# Nanobody substitutions against a Nitriliruptoria TPM domain-containing protein

Target, a TPM domain-containing protein from Nitriliruptoria: MRRAARAALMALTTLPLTACGEPPVDLDVPEREPGQVVLDQAEILDQAEIEDRLRPFDDRDVVALTYETEQASRGEARRAGQLLIEQWGADVALVAVARPGDFESTIVDREDPRDRQRFFGIEPVDTFDVPGSLREEIVEETVPAIAVDNDWQQVFLAAAEDLRVGLAEREEREAGPGEPQTE

Starting nanobody (numbered sequentially along the chain): QVQLVESGGGSVQAGGSLRLSCAASGYTDDIILMGWFRQAPGKEREGVAALSRRRGTTYYADSVKGRFTVSLDNAKNTVYLQMNSLKPEDTALYYCAAEVDLIKKGGEIKSRWYWGQGTQVTVSA

All structures and outcomes described here were computed, so calling a mutant better or worse reflects a prediction and not a measured affinity.

## G106V+S111H

G106V+S111H, made in the CDR3 of the starting nanobody, greatly reduced predicted binding. The backbone of G106 had hydrogen-bonded to target R74 and E140, and that of S111 had paired with the backbone of target R116. The mutant could not be placed reliably, and the effects of the two substitutions could not be separated. The starting design remained the template, meaning the best design so far.

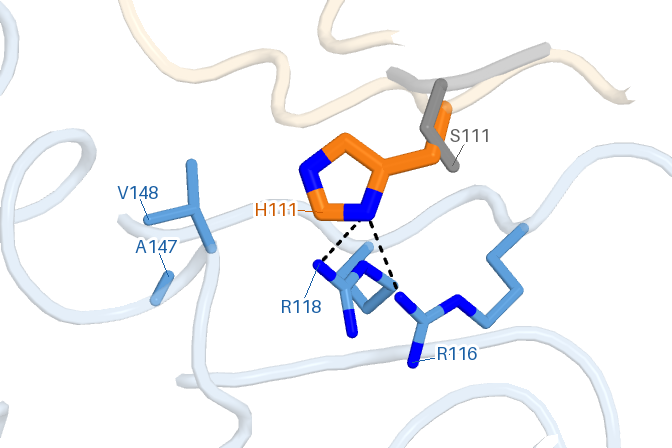
S111H near target R116, R118 and V148, with the old side chain gray, the new one orange and target residues blue. The close-ups each come from a single predicted structure, whose polar contacts are dashed; the description keeps to bonds found in a majority of the models.

## G107L

With G107L in CDR3, computed binding went down sharply. G107 had made a backbone hydrogen bond to F120, in a target strand, whereas the mutant had no dependable binding mode. This close approach may have left no room for leucine, or required a conformation favored by glycine. The template kept G107.

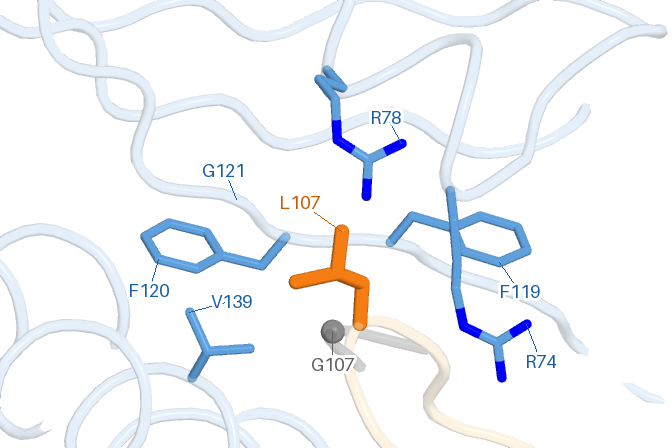
G107L with target R74, F119, F120 and V139.

## I109M

The CDR3 mutant I109M was predicted to bind better. Like isoleucine, methionine hydrogen-bonded through its backbone to target R118 and lay against that residue, but it exchanged contact with A147 for F119, V143 and P144. Its longer, flexible side chain probably fitted the hydrophobic surface between the target's strand and helix more fully. Although nanobody D101 lost contact with target V148, this mutant became the template.

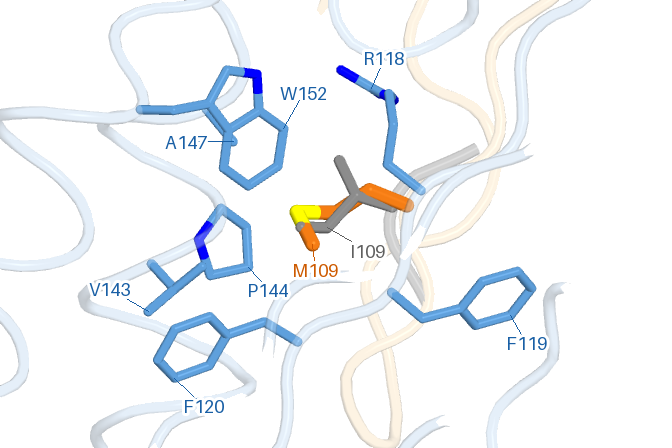
I109M among target R118, F119, V143, P144 and A147.

## S111K

S111K made the I109M template far less likely to bind, by the model. The CDR3 serine had bonded to the main chain of target R116 through both its backbone and its hydroxyl. No reliable complex emerged with lysine. Losing the hydroxyl bond may have mattered in this background, but the contacts did not establish a cause. The substitution was not kept.

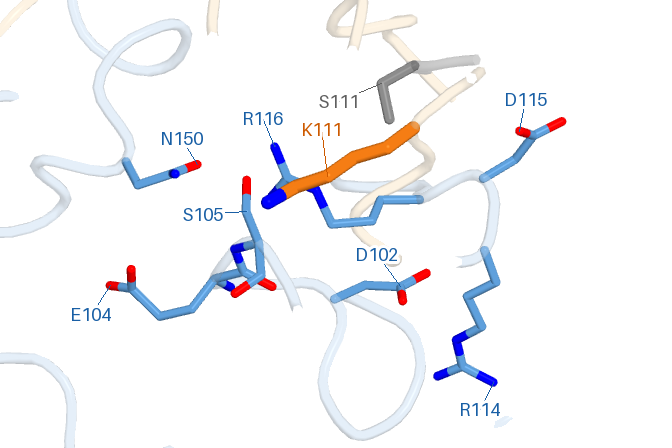
S111K laid onto the template's pose, near target R114, D115, R116 and N150.

## I31R+R112F

Predicted binding was reduced by I31R+R112F. Position 31 in CDR1 made no consistent target contact with either side chain. In CDR3, F112 still lay against target D115 but could not form the salt bridge that R112 had made. That loss was a plausible cause, though it was not tested alone. The template was retained.

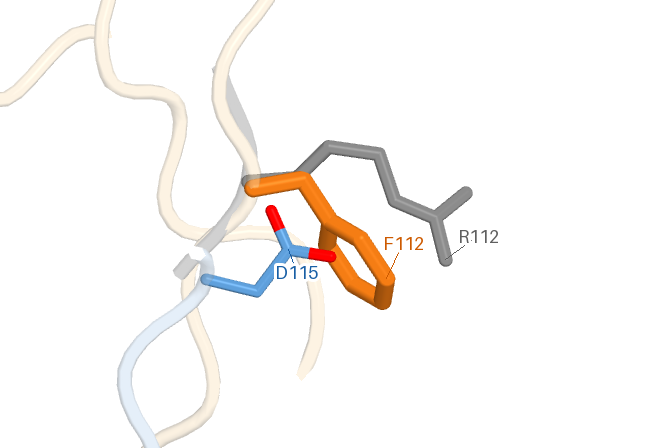
R112F beside target D115.

## L33M+K105D

L33M+K105D was predicted to diminish binding. In CDR1, L33 had grazed target S105 and I107, and methionine grazed only S105. In CDR3, K105 had lightly contacted target R74 and E140. Aspartate gained a backbone hydrogen bond to R74 but put a negative charge near E140. Repulsion may have outweighed both that bond and a new contact between nanobody E99 and target R116. Neither substitution was carried forward.

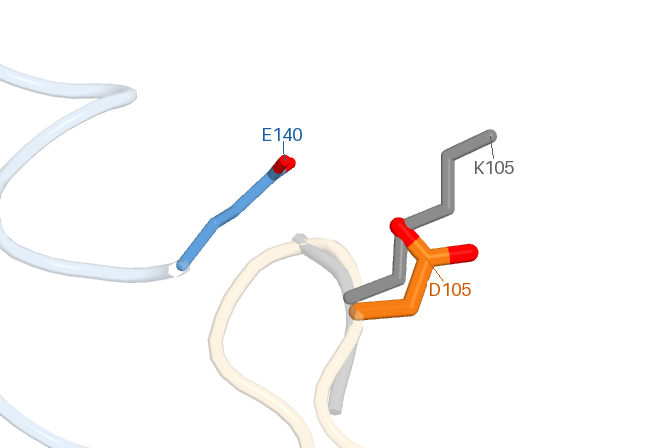
K105D beside target E140.

## E99Y

Computed binding fell steeply with E99Y in CDR3. The glutamate had hydrogen-bonded to target S105 and formed a salt bridge with R116, and the mutant lacked a trustworthy pose. A bulky, neutral ring presumably suited this positively charged site poorly. The template kept E99.

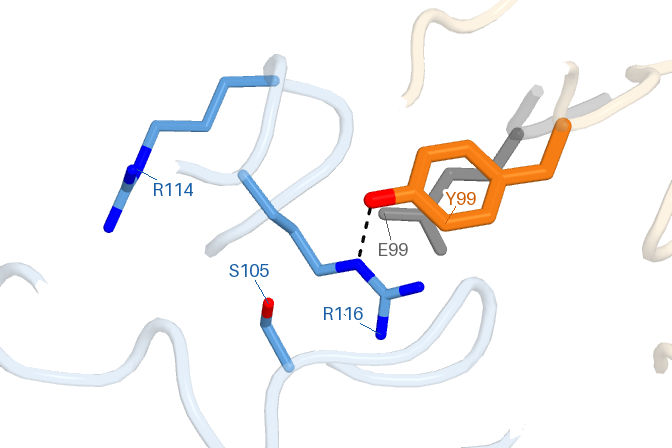
E99Y with target S105, R114 and R116.

## L33E+W113I

Predicted binding was improved by L33E+W113I. Where leucine had only brushed the target, E33 in CDR1 lay against T106 and I107 and hydrogen-bonded to T106 and the I107 backbone. In CDR3, I113 kept tryptophan's packing against target P113 and R114 and added I107, but lacked its hydrogen bonds to R114 and D115.

Nanobody F37 and A50 also gained contact with target V108, as did Y59 with T106, while the S111 hydroxyl lost its bond to target R116. Together the substitutions seemed to seat the target's 105–108 segment more closely, though neither could be credited alone. Both entered the template.

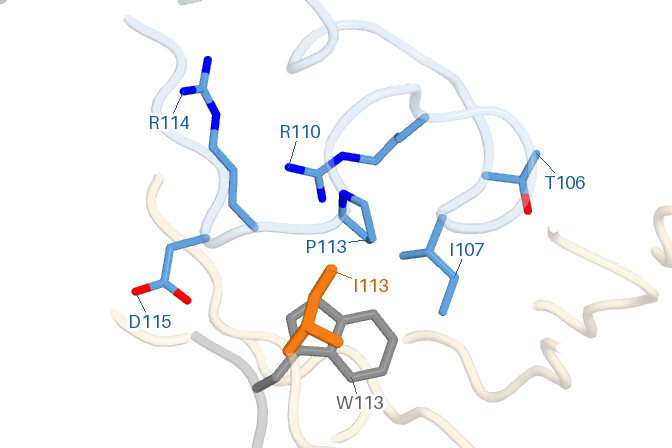
W113I among target I107, P113, R114 and D115.

## S111K in the L33E+W113I background

On this template, S111K was predicted to boost binding. Lysine preserved the backbone pairing with target R116, lay along R116, R118 and V148, and hydrogen-bonded to N150 and the V148 backbone. Nanobody E99 gained a salt bridge with target R110, while R55 and E108 lost hydrogen bonds to target D149 and Q117, respectively. The gains apparently outweighed these losses and the like charge of nearby R118.

The same substitution had been strongly unfavorable before L33E+W113I. That pair may have opened room for lysine, and the serine no longer had a hydroxyl bond to lose. K111 was carried forward.

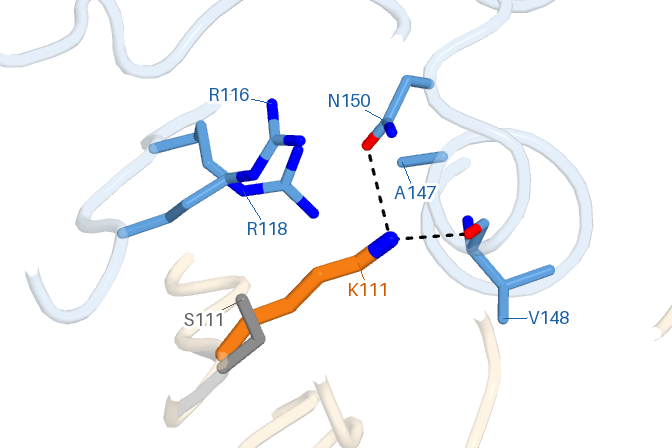
S111K with target R116, R118, V148 and N150.

## E33Q+K105T

The mutant E33Q+K105T was predicted to bind much worse. E33 had hydrogen-bonded to target T106 and I107, whereas K105 had been marginal to the interface. The mutant's placement was uncertain. Neutral glutamine may have been a poorer hydrogen-bond acceptor than glutamate, but K105T could also have contributed. The template stayed as it was.

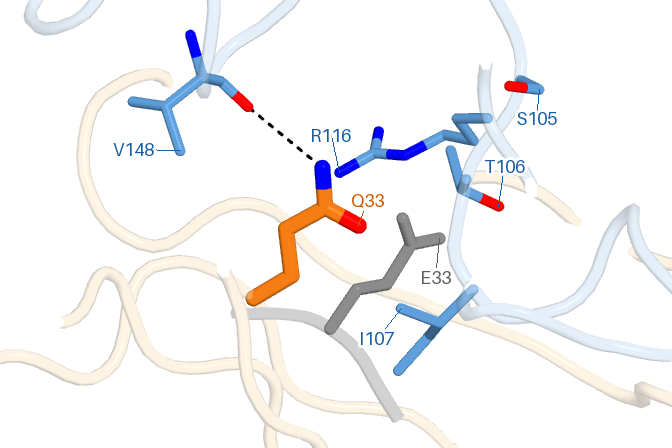
E33Q near target S105, T106 and I107.

## E99Y+G107Q

E99Y+G107Q caused a large drop in computed binding. E99 had by then bridged target R110 and R116 and contacted I107, while G107 still paired with F120. No credible complex was obtained. The result agreed with the earlier E99Y and G107L mutants, suggesting that an acid and a glycine suited these positions. Both substitutions were discarded.

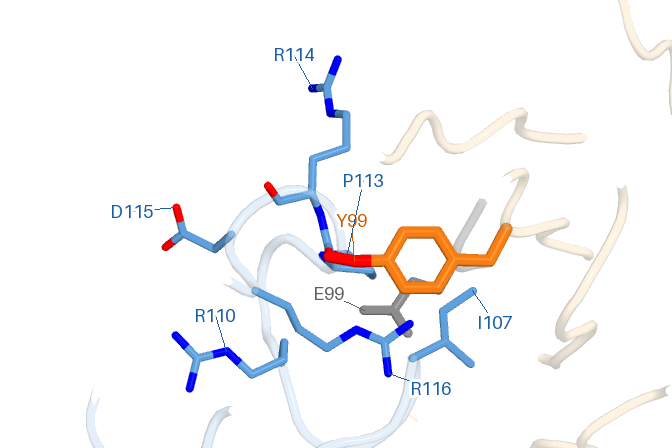
E99Y among target I107, R110 and R116.

## R55Y+G106P

By the model, R55Y+G106P was far less likely to bind, and it was not adopted. R55 in CDR2 had formed a salt bridge with target D149, and the G106 backbone had bonded to target R74 and E140. The mutant had no well-defined pose. Tyrosine removed the charge, while proline restricted the backbone and removed its amide hydrogen, so either could have been responsible.

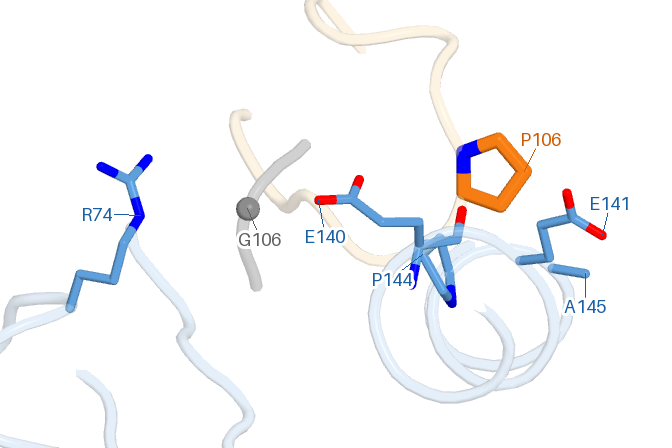
G106P laid onto the template's pose, near target R74, E140 and P144.

## I32T+S52K

Computed binding went up with I32T+S52K. Threonine in CDR1 maintained isoleucine's contact with target V148. In CDR2, S52 had made no lasting contact, whereas lysine reached the backbones of target S105 and D149. These hydrogen bonds offered the likeliest explanation, although S52K was not tested alone. Nanobody R54 and D101 lost packing against target V148, as did R55 against D149. The pair joined the template.

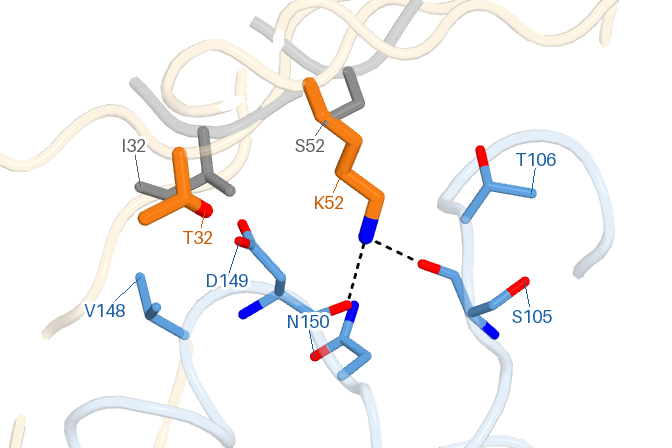
S52K and I32T with target S105, V148 and D149.

## Y59T

Y59T in CDR2 left predicted binding essentially unchanged. Threonine kept the contact with target T106 and added V108, and nanobody K52 gained a hydrogen bond to target S105. The aromatic ring thus seemed dispensable, but the added contacts brought no clear benefit. The template kept Y59.

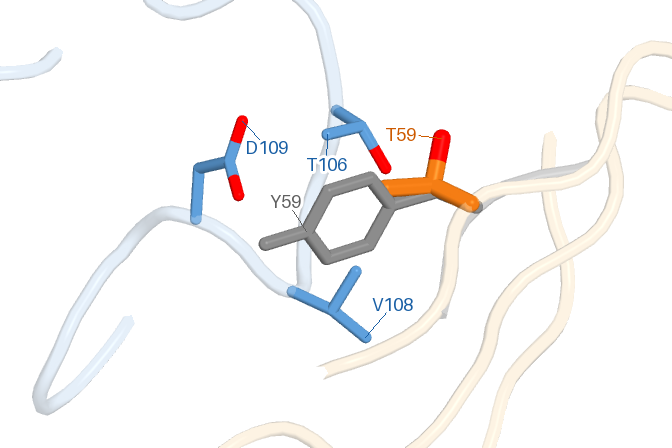
Y59T beside target T106 and V108.

## R54G+I113T

R54G+I113T was predicted to bind worse. Glycine in CDR2 gave up arginine's salt bridge with target D149 and hydrogen bond to the A145 backbone. T113 only skimmed target P113, where isoleucine had rested against P113 and R114 and bonded through its backbone to D115. Nanobody E44 also approached the like-charged target E111. New contacts of nanobody M109 with target A147, and of K110 with D115, apparently did not compensate. The template was retained.

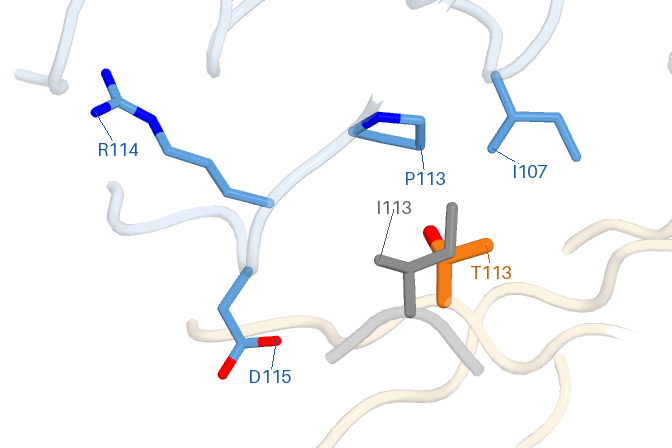
I113T near target P113, R114 and D115.

## K52E+R55Q

Predicted binding was greatly reduced by K52E+R55Q, which gave no reliable complex. K52 had hydrogen-bonded to the backbones of target S105 and D149, while R55 had only grazed D149. Glutamate could not donate such bonds, and losing both positive charges probably disfavored this acidic patch. Neither substitution was kept.

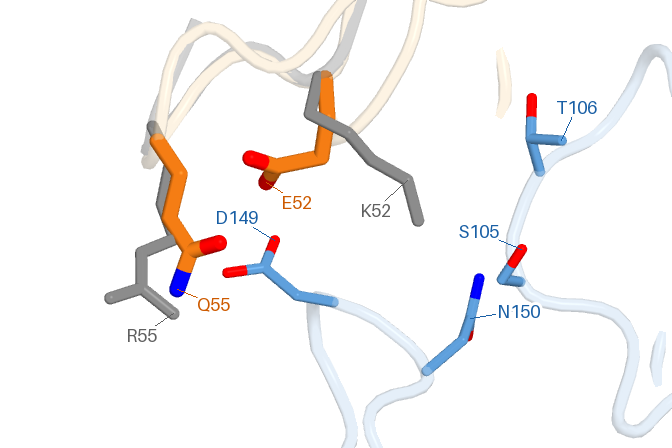
K52E and R55Q laid onto the template's pose, near target S105, D149 and N150.

## E33N+G35M

The CDR1 pair E33N+G35M was predicted to diminish binding severely. E33 had engaged target T106 and I107, with G35 just touching I107, and the mutant could not be positioned with confidence. Asparagine, neutral like the earlier glutamine and also shorter, may have bonded less well, or methionine may have crowded I107. The template stood.

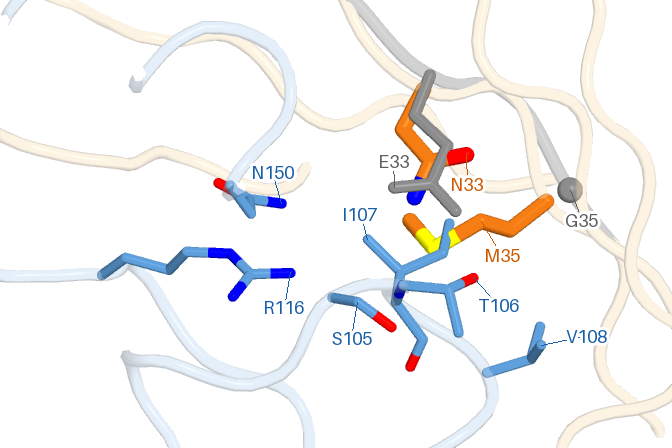
E33N and G35M laid onto the template's pose, near target T106, I107 and V108.

## R55E+I113D

With R55E+I113D, computed binding went down markedly. E55 placed a negative charge against target D149. D113 formed a salt bridge with target R110 and still contacted P113, but lost isoleucine's contacts with R114 and D115. Framework F37 lost its packing against target P113, and nanobody A50 against V108. Repulsion and poorer hydrophobic packing probably outweighed the new ion pair, and the mutant was set aside.

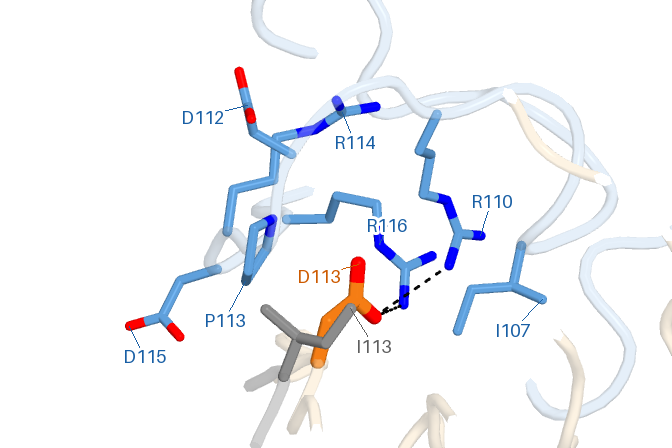
I113D among target R110, P113, R114 and D115.

## Final design and the target's preferences

The best design carried I32T+L33E+S52K+I109M+S111K+W113I. It was predicted to bind far better than the starting nanobody, with a confidently modelled interface.

Final sequence: QVQLVESGGGSVQAGGSLRLSCAASGYTDDITEMGWFRQAPGKEREGVAALKRRRGTTYYADSVKGRFTVSLDNAKNTVYLQMNSLKPEDTALYYCAAEVDLIKKGGEMKKRIYWGQGTQVTVSA

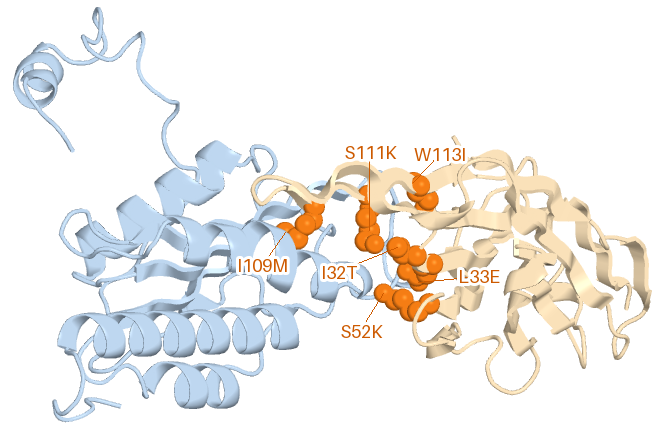
The final complex, with the target pale blue, the nanobody pale orange and side chains that differ from the start as orange spheres.

The predictions favored a CDR3 running along the target's 116–120 strand, paired through the backbones of G107, M109 and K111. Glycine was preferred at 107, and probably at 106. The flexible, hydrophobic M109 suited the surface formed by target F119, F120, V143, P144 and W152, while F37, A50, I113 and W115 covered the patch of target I107, V108 and P113. Lysine at 111 was favored only once E33 and I113 were present.

Among charged nanobody residues, the predictions favored E99 opposite target R110 and R116, E33 against T106 and I107, K52 and R54 near D149, and R112 beside D115. Position 59 tolerated either tyrosine or threonine. The clearest things to avoid were tyrosine at 99 and larger residues at 107. Paired mutants argued more tentatively against replacing G106, amides at 33, small polar residues at 113, and acids facing target E140 or D149.